The target was the Transposase IS111A/IS1328/IS1533 N-terminal domain-containing protein from Pseudonocardia.

Target sequence: MVDVATHAGERTFEVVAWLSERHLVLYVPEIEAATTAAAMPDAEDAARSLIVDLTGLDPAAVRCEIRLGRARGGLGGPPLPAV

Starting minibinder sequence: SYEEDARELERLVDQDIETLVKSGEVFERIRRIIEKYPDDEEAMIVLMRIINKLYRRVRRAAKRSPRARRFFERLKAFQREFFRMFMRNFFEVD

In silico complex, binder last:
């Protein structure tokens, strides 16, 4: 367990990621907003920036837990997901 | 094209903040783009970027302008509807 007692104001946001044909889309359910990133290594920074921009929280207070969205056998599918 | 429509919308979003928040023109323009390109993922991603910019600008102004604060309340509701539609159409099924 990480001791975070010195980070009392820290907030953790769930981030759901999925790959479209040309974008990695990052959705943050708690603020009901999304952004894109070039690739998974960029995802946390992109999501953090979105959260900071929309909430005004201190960037140091934002943690992201990034999870892949539901697999559909290919995220390059039509605008409405098929399963 | 959605690119031309998006450039026009972005010009509206880039106006002086007090001009921007005087009317609902930006919301009507966004609705028109959604109606014109309802199944176009790229158009919706471009709209997403512009809406996030709009949100950031208005949230900052709402700290010091009552008119911007009132506009921000409308914008919050609009943004939630947009992203719920976006995610339902492009990300998840029931």
């Amino acid at each position: 367990m990480v001791d975070v007692a010195t980070h009392a104001g820290e907030r953790t946001f769930e981030v759901v990621a999925w790959l479209s044909e040309r974008h990695l889309v990052l959705y943050v359910p708690e603020i009901e907003a999304a952004t894109t990133a070039a690739a998974m290594p960029d995802a946390e920074d992109a999501a953090r920036s979105l959260i900071v921009d929309l909430t005004g929280l201190d960037p140091a207070a934002v943690r992201c837990e990034i999870r892949l969205g539901r697999a559909r056998g290919g995220l390059g599918g039509p605008p409405l997901p098929a399963v | 094209s959605y690119e031309e429509d998006a450039r026009e919308l972005e010009r509206l979003v880039d106006q002086d903040i007090e001009t921007l928040v005087k009317s609902g023109e930006v919301f009507e323009r966004i609705r028109r783009i959604i109606e014109k390109y309802p199944d176009d993922e790229e158009a919706m991603i471009v709209l997403m970027r512009i809406i996030n910019k709009l949100y950031r600008r208005v949230r900052r102004a709402a700290k010091r302008s009552p008119r911007a604060r009132r506009f921000f309340e409308r914008l919050k509701a609009f943004q939630r509807e947009f992203f719920r539609m976006f995610m339902r159409n492009f990300f998840e099924v029931d």

Nothing here was measured; all structures and outcomes were predicted by computation.

### Design 1

When I45Q, R59S, F91Y and V93S were modeled in the starting binder, the first reference, the complex was greatly destabilized. In that reference, binder I45 rested on target H23 and binder F91 on target W18, while binder R59 hydrogen-bonded to the backbone of target D53 and lay against L54 and T55. Binder V93 had no lasting partner. More polar side chains may have suited these packing sites poorly, but the variant could not be placed reliably on the target.

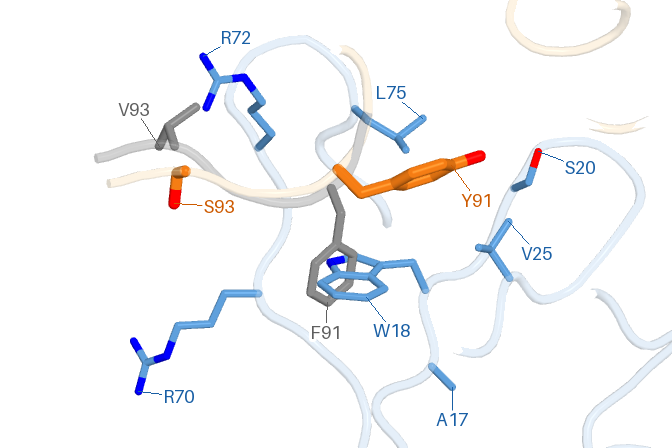
F91Y and V93S near target W18, S20, V25 and R70, with old side chains in gray, new ones in orange and target residues in blue. Here and below, any dashes link polar atoms that lie close in one sampled model; the discussion ignores those that don't recur across predictions.

### Design 2

The pair R59Y and F91D was predicted to be unfavorable for binding. The binder shifted, its new tyrosine only grazed target D53, L54 and T55, and the arginine's hydrogen bond disappeared. Aspartate at 91 did not maintain the contact with target W18. Either loss could have been responsible.

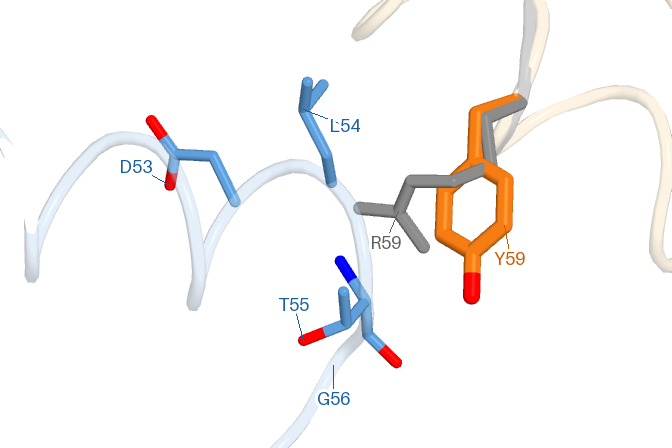
R59Y beside target D53, L54 and T55, with the old binder superposed on the new pose.

### Design 3

For the variant with M48R, R84Y and R88K, predicted binding deteriorated sharply. Binder M48 had packed against target A34 and T35, binder R84 had formed a salt bridge with target E32, and binder R88 had no regular contact. No dependable pose emerged, although forcing a charge into a packing site and removing an ion pair were both plausible costs.

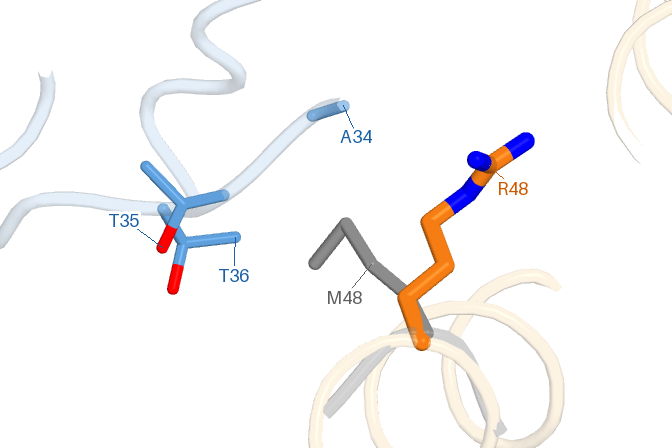
M48R near target A34, T35 and T36, with the variant superposed on the earlier pose.

### Design 4

Once E41R and E92D were introduced, the modeled interaction weakened. Position 41 lost its hydrogen bond to target S20 and merely brushed A71. The shorter acid at 92 lay against target R70 and R72, but exchanged its salt bridge to R70 for a hydrogen bond between backbones. In the shifted pose, binder E42 also left target H23 and approached the like-charged E21.

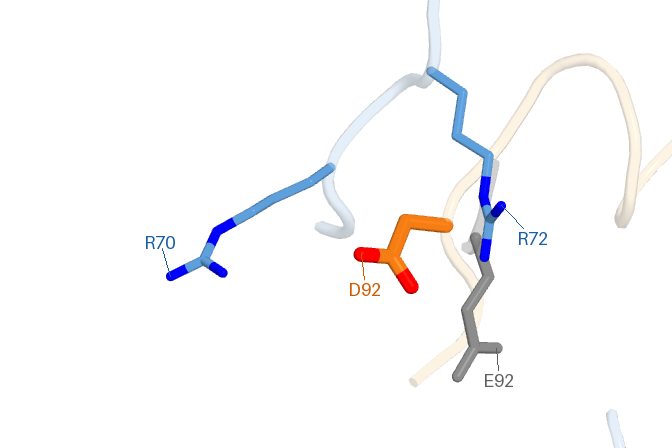
E92D beside target R70 and R72, with the old binder superposed on the new pose.

### Design 5

As a result of Y55M and F91I, computed affinity decreased. Both positions kept their partners, target L54 and W18 respectively, although binder E42 no longer packed against target H23. The aromatic rings may have offered broader surfaces than their replacements, but the contacts explained little of the decline.

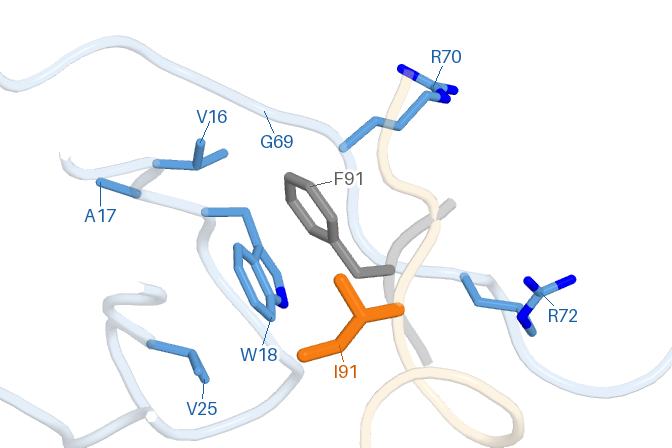
F91I near target W18, V25, R70 and R72.

### Design 6

M48V and R84G were predicted to render the binder less potent at binding the target. Valine still met target A34 and T35, whereas glycine gave up the salt bridge to target E32 and, being flexible, may have loosened its helix. The binder also moved, bringing its E42 near the negative charge of target E21.

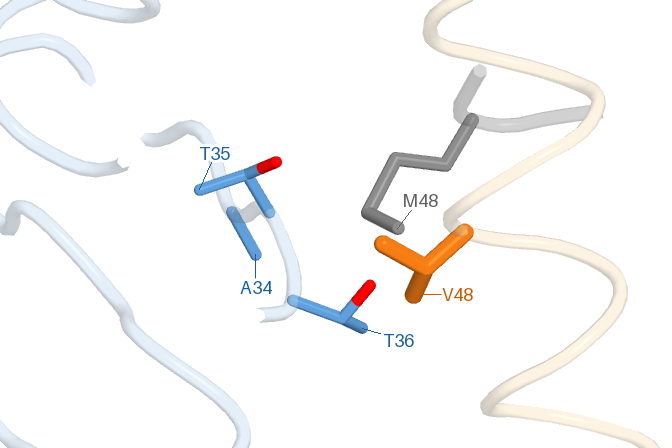
M48V beside target A34, T35 and T36.

### Design 7

When N52L, R56Y and R59Y were modeled, the complex was strongly destabilized. Binder N52 and R59 had hydrogen-bonded to the target backbone at A34 and D53 respectively, and binder R56 had formed a salt bridge with target D53. The variant's placement was uncertain, but stripping these polar links from one helix probably cost more than hydrophobic side chains could repay.

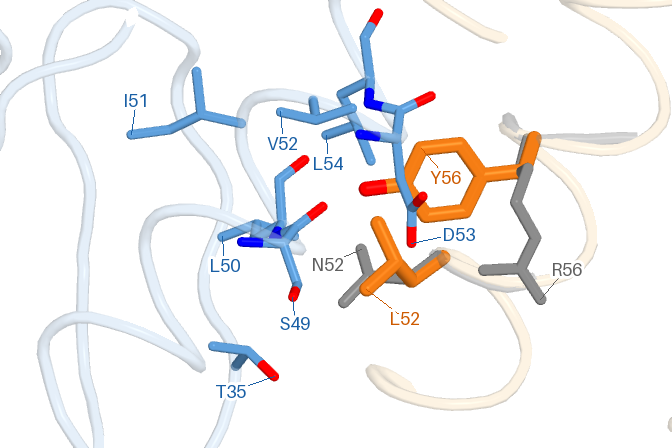
N52L and R56Y near target T35, L50, D53 and L54, with the variant superposed on the earlier pose.

### Design 8

The combination of E42K, Y55V, F86I and M87R was computed to be unfavorable for binding. Charge reversal at 42 removed a salt bridge to target R22 and contacts with H23, leaving the lysine only skimming target E21 in a displaced pose. Binder V55 still met target L54, but binder I86 lost the phenylalanine's faint contacts. Arginine at 87 retained target Y27 without W18, suggesting a poorer fit to this aromatic pair.

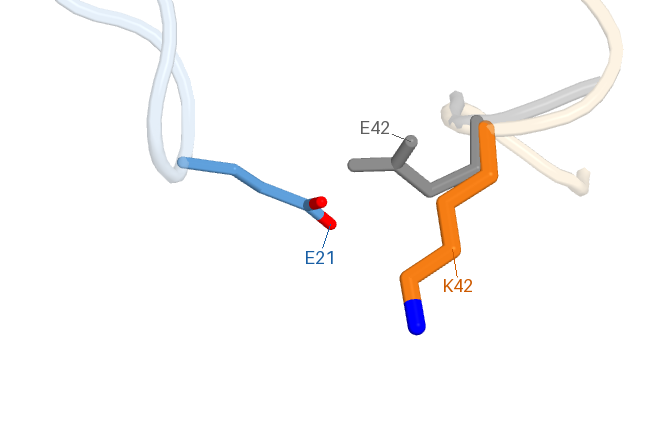
E42K beside target E21, with the old binder superposed on the new pose.

### Design 9

For the R80L and M87V variant, binding was predicted to deteriorate. Leucine still lay against target E32 but could not pair with its charge, and the shorter valine reached target Y27 without W18. Binder R59 and F83 also lost packing against target L54 and E32 respectively. The swaps' effects could not be separated, and the starting binder remained the reference.

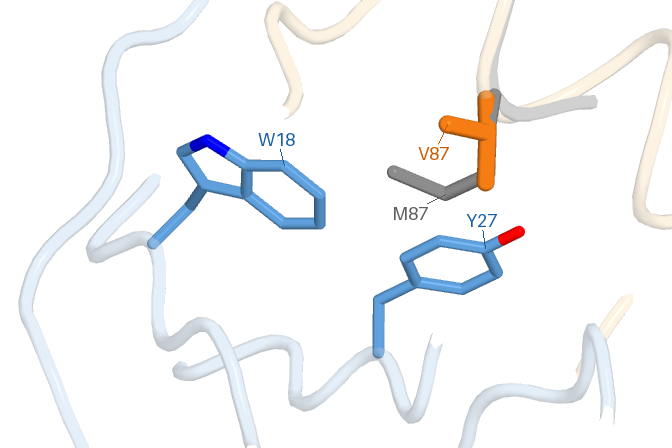
M87V beside target W18 and Y27.

### Design 10

Once M48L, Q79Y and E92P were introduced, the predicted interaction strengthened, and this design became the reference. Glutamine at 79 had hydrogen-bonded to the target backbone at I31 and E32; tyrosine instead packed against target A33 and L54, plausibly covering more nonpolar surface. Leucine at 48 preserved the contacts with target A34 and T35, and binder F83 gained target Y27. Proline at 92 surrendered the salt bridge to target R70, which therefore seemed dispensable in this combination.

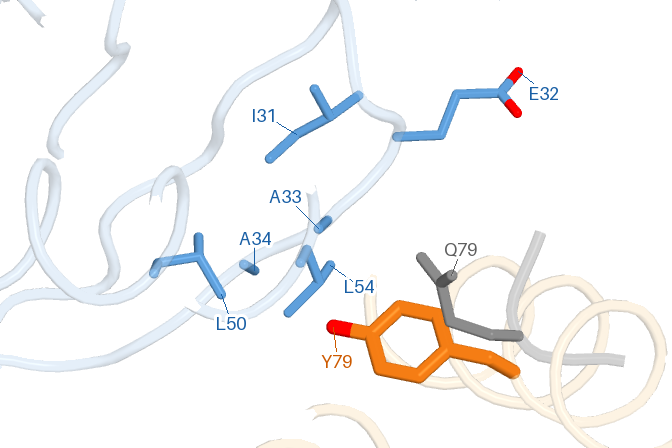
Q79Y among target I31, E32, A33, A34 and L54.

### Design 11

As a result of E41A and R56M, predicted affinity fell far below that of the new reference. Alanine lost the hydrogen bond to target S20, and methionine touched target D53 without forming a salt bridge. The pose changed, breaking the ion pair between binder E42 and target R22. Removing the acid at 41 from beside target E21 apparently did not compensate.

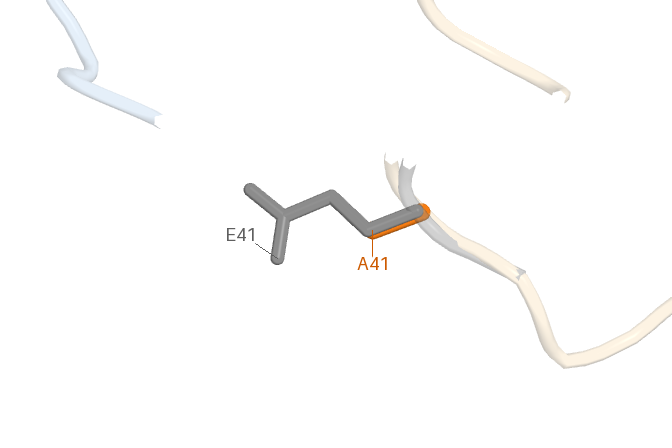
E41A, with the old binder superposed on the new pose and no target residue near enough to draw.

### Design 12

E41S, N52M and Y79V rendered the binder much less potent in its modeled binding. Neither serine nor valine kept a stable contact, so the link to target S20 and the packing against A33 and L54 vanished. Methionine at 52 could not replace the hydrogen bond to the backbone of target A34 and scarcely reached L50 and D53. The binder shifted, perhaps because several anchors were lost together.

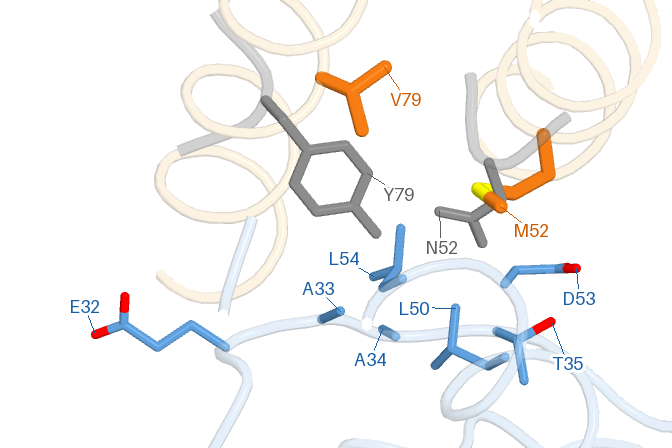
N52M and Y79V near target A33, A34, L50, D53 and L54.

### Design 13

When I45V, Y79E and F90I were modeled, the complex was severely destabilized. Binder I45 had rested on target H23 and T36, while binder F90 had no persistent partner. Glutamate at 79 put a charge where tyrosine had covered target A33 and L54, near the acidic E32. This was a plausible mismatch, though no trustworthy pose was available to confirm it.

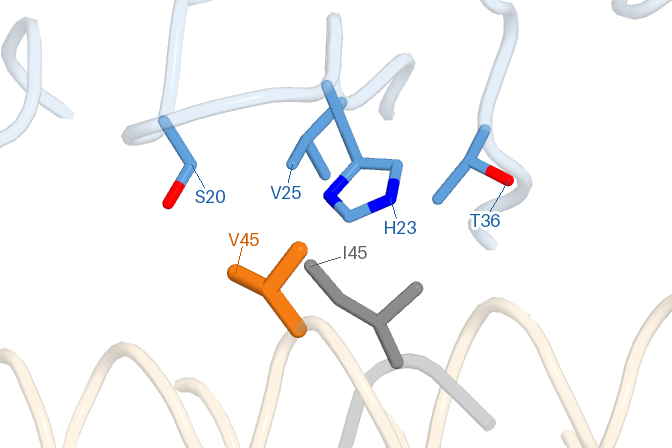
I45V near target S20, H23, V25 and T36.

### Design 14

The pair R56K and F83V was predicted to be favorable for binding, and both swaps entered the reference. Lysine conserved the packing and salt bridge with target D53. Valine kept target Y27 and A33 while releasing E32 and A34. Its smaller size may have let its neighbors settle, since binder Y79 gained a hydrogen bond to the backbone of target A34, and target E32 gained packing from binder R80 and a salt bridge from binder R84.

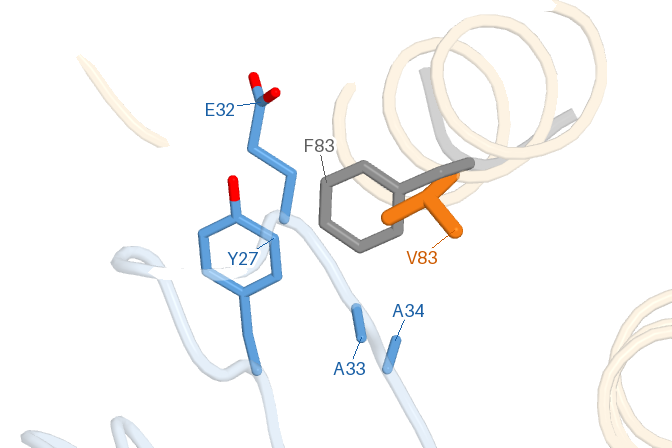
F83V beside target Y27, E32, A33 and A34.

### Design 15

For the variant with E41L, I51M, M87V and F91P, predicted binding improved, and all four swaps were carried forward. Leucine at 41 exchanged a hydrogen bond for packing against target S20, E21 and H23, whereas position 51 still had no steady target contact. Binder V87 met both target W18 and Y27, unlike in design 9, suggesting that its fit depended on its surroundings. Binder P91 only grazed target W18, but that tryptophan gained a hydrogen bond from the backbone of binder F90 and packing from binder P92. The proline may thus have helped by shaping the loop.

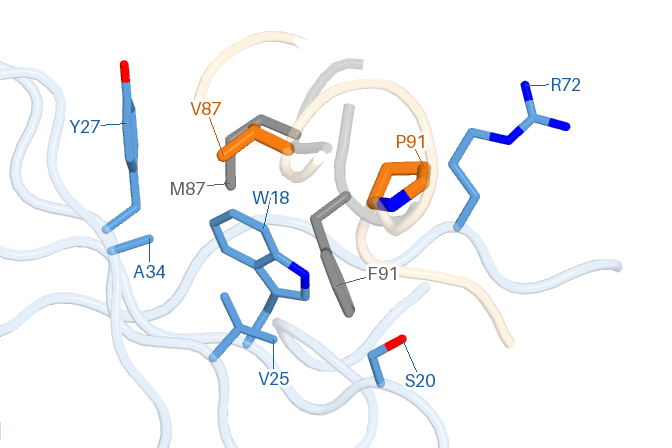
M87V and F91P near target W18, S20, V25 and Y27.

### Design 16

Once L48V, N52R and R80L were introduced, the computed interaction weakened greatly, and the swaps were not retained. Valine kept target A34 and T35 and added T36. Arginine at 52 lost the bond to the backbone of target A34, but packed against T35 and L50, hydrogen-bonded to S49 and paired with D53. Leucine at 80 forfeited the salt bridge to target E32, and the altered pose pulled binder L41 off target S20, E21 and H23. The new contacts apparently did not offset these losses.

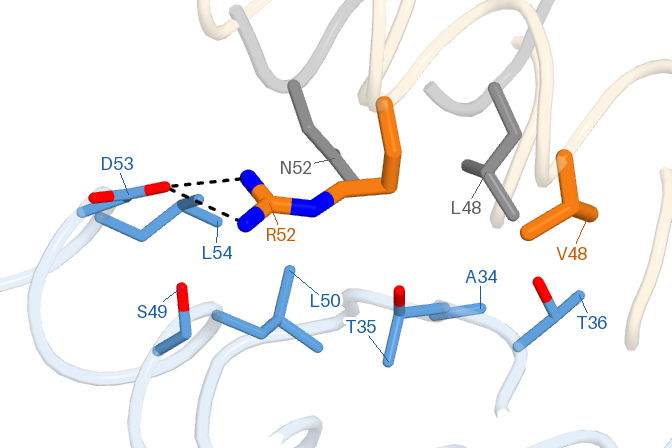
N52R and L48V near target A34, T35, S49, L50 and D53.

### Requirements of the target

Design 15 was the best overall and was predicted to bind far better than the starting binder. It carried E41L, M48L, I51M, R56K, Q79Y, F83V, M87V, F91P and E92P.

Final sequence: SYEEDARELERLVDQDIETLVKSGEVFERIRRIIEKYPDDLEAMIVLLRIMNKLYKRVRRAAKRSPRARRFFERLKAFYREFVRMFVRNFPPVD

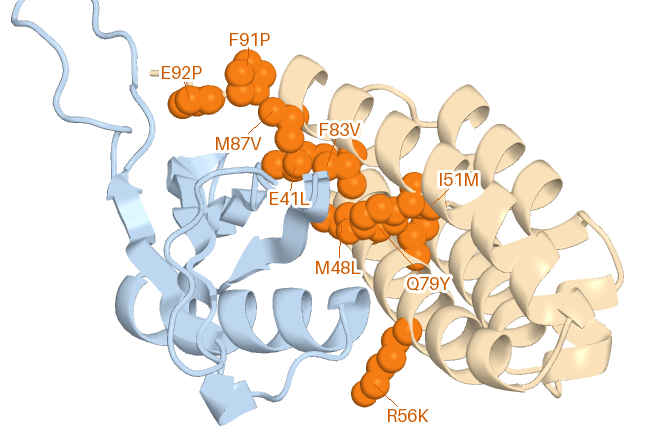
The whole final complex, with the target in pale blue, the binder in pale orange and side chains that differ from the start as orange spheres.

Because swaps always came in groups, preferences at single positions remained inferences. Along one binder helix, the predictions favored aliphatic side chains at 41, 45 and 48, against target S20, H23 and A34 to T36, with binder E42 hydrogen-bonded to target H23. Further along, they favored asparagine at 52 and arginine at 59 for bonding to the target backbone, tyrosine at 55 against target L54, and a positive charge at 56 facing target D53.

On the next helix, the predictions favored tyrosine at 79 against target A33 and L54, arginines at 80 and 84 paired with target E32, and compact hydrophobic residues at 83 and 87 over target Y27. Position 87 also reached target W18, helped by the proline-containing loop that followed. The predictions disfavored combinations that replaced binder N52 or R59, removed the positive charge at 56, 80 or 84, introduced a charge at 48 or 79, or left position 41 too small to reach the target.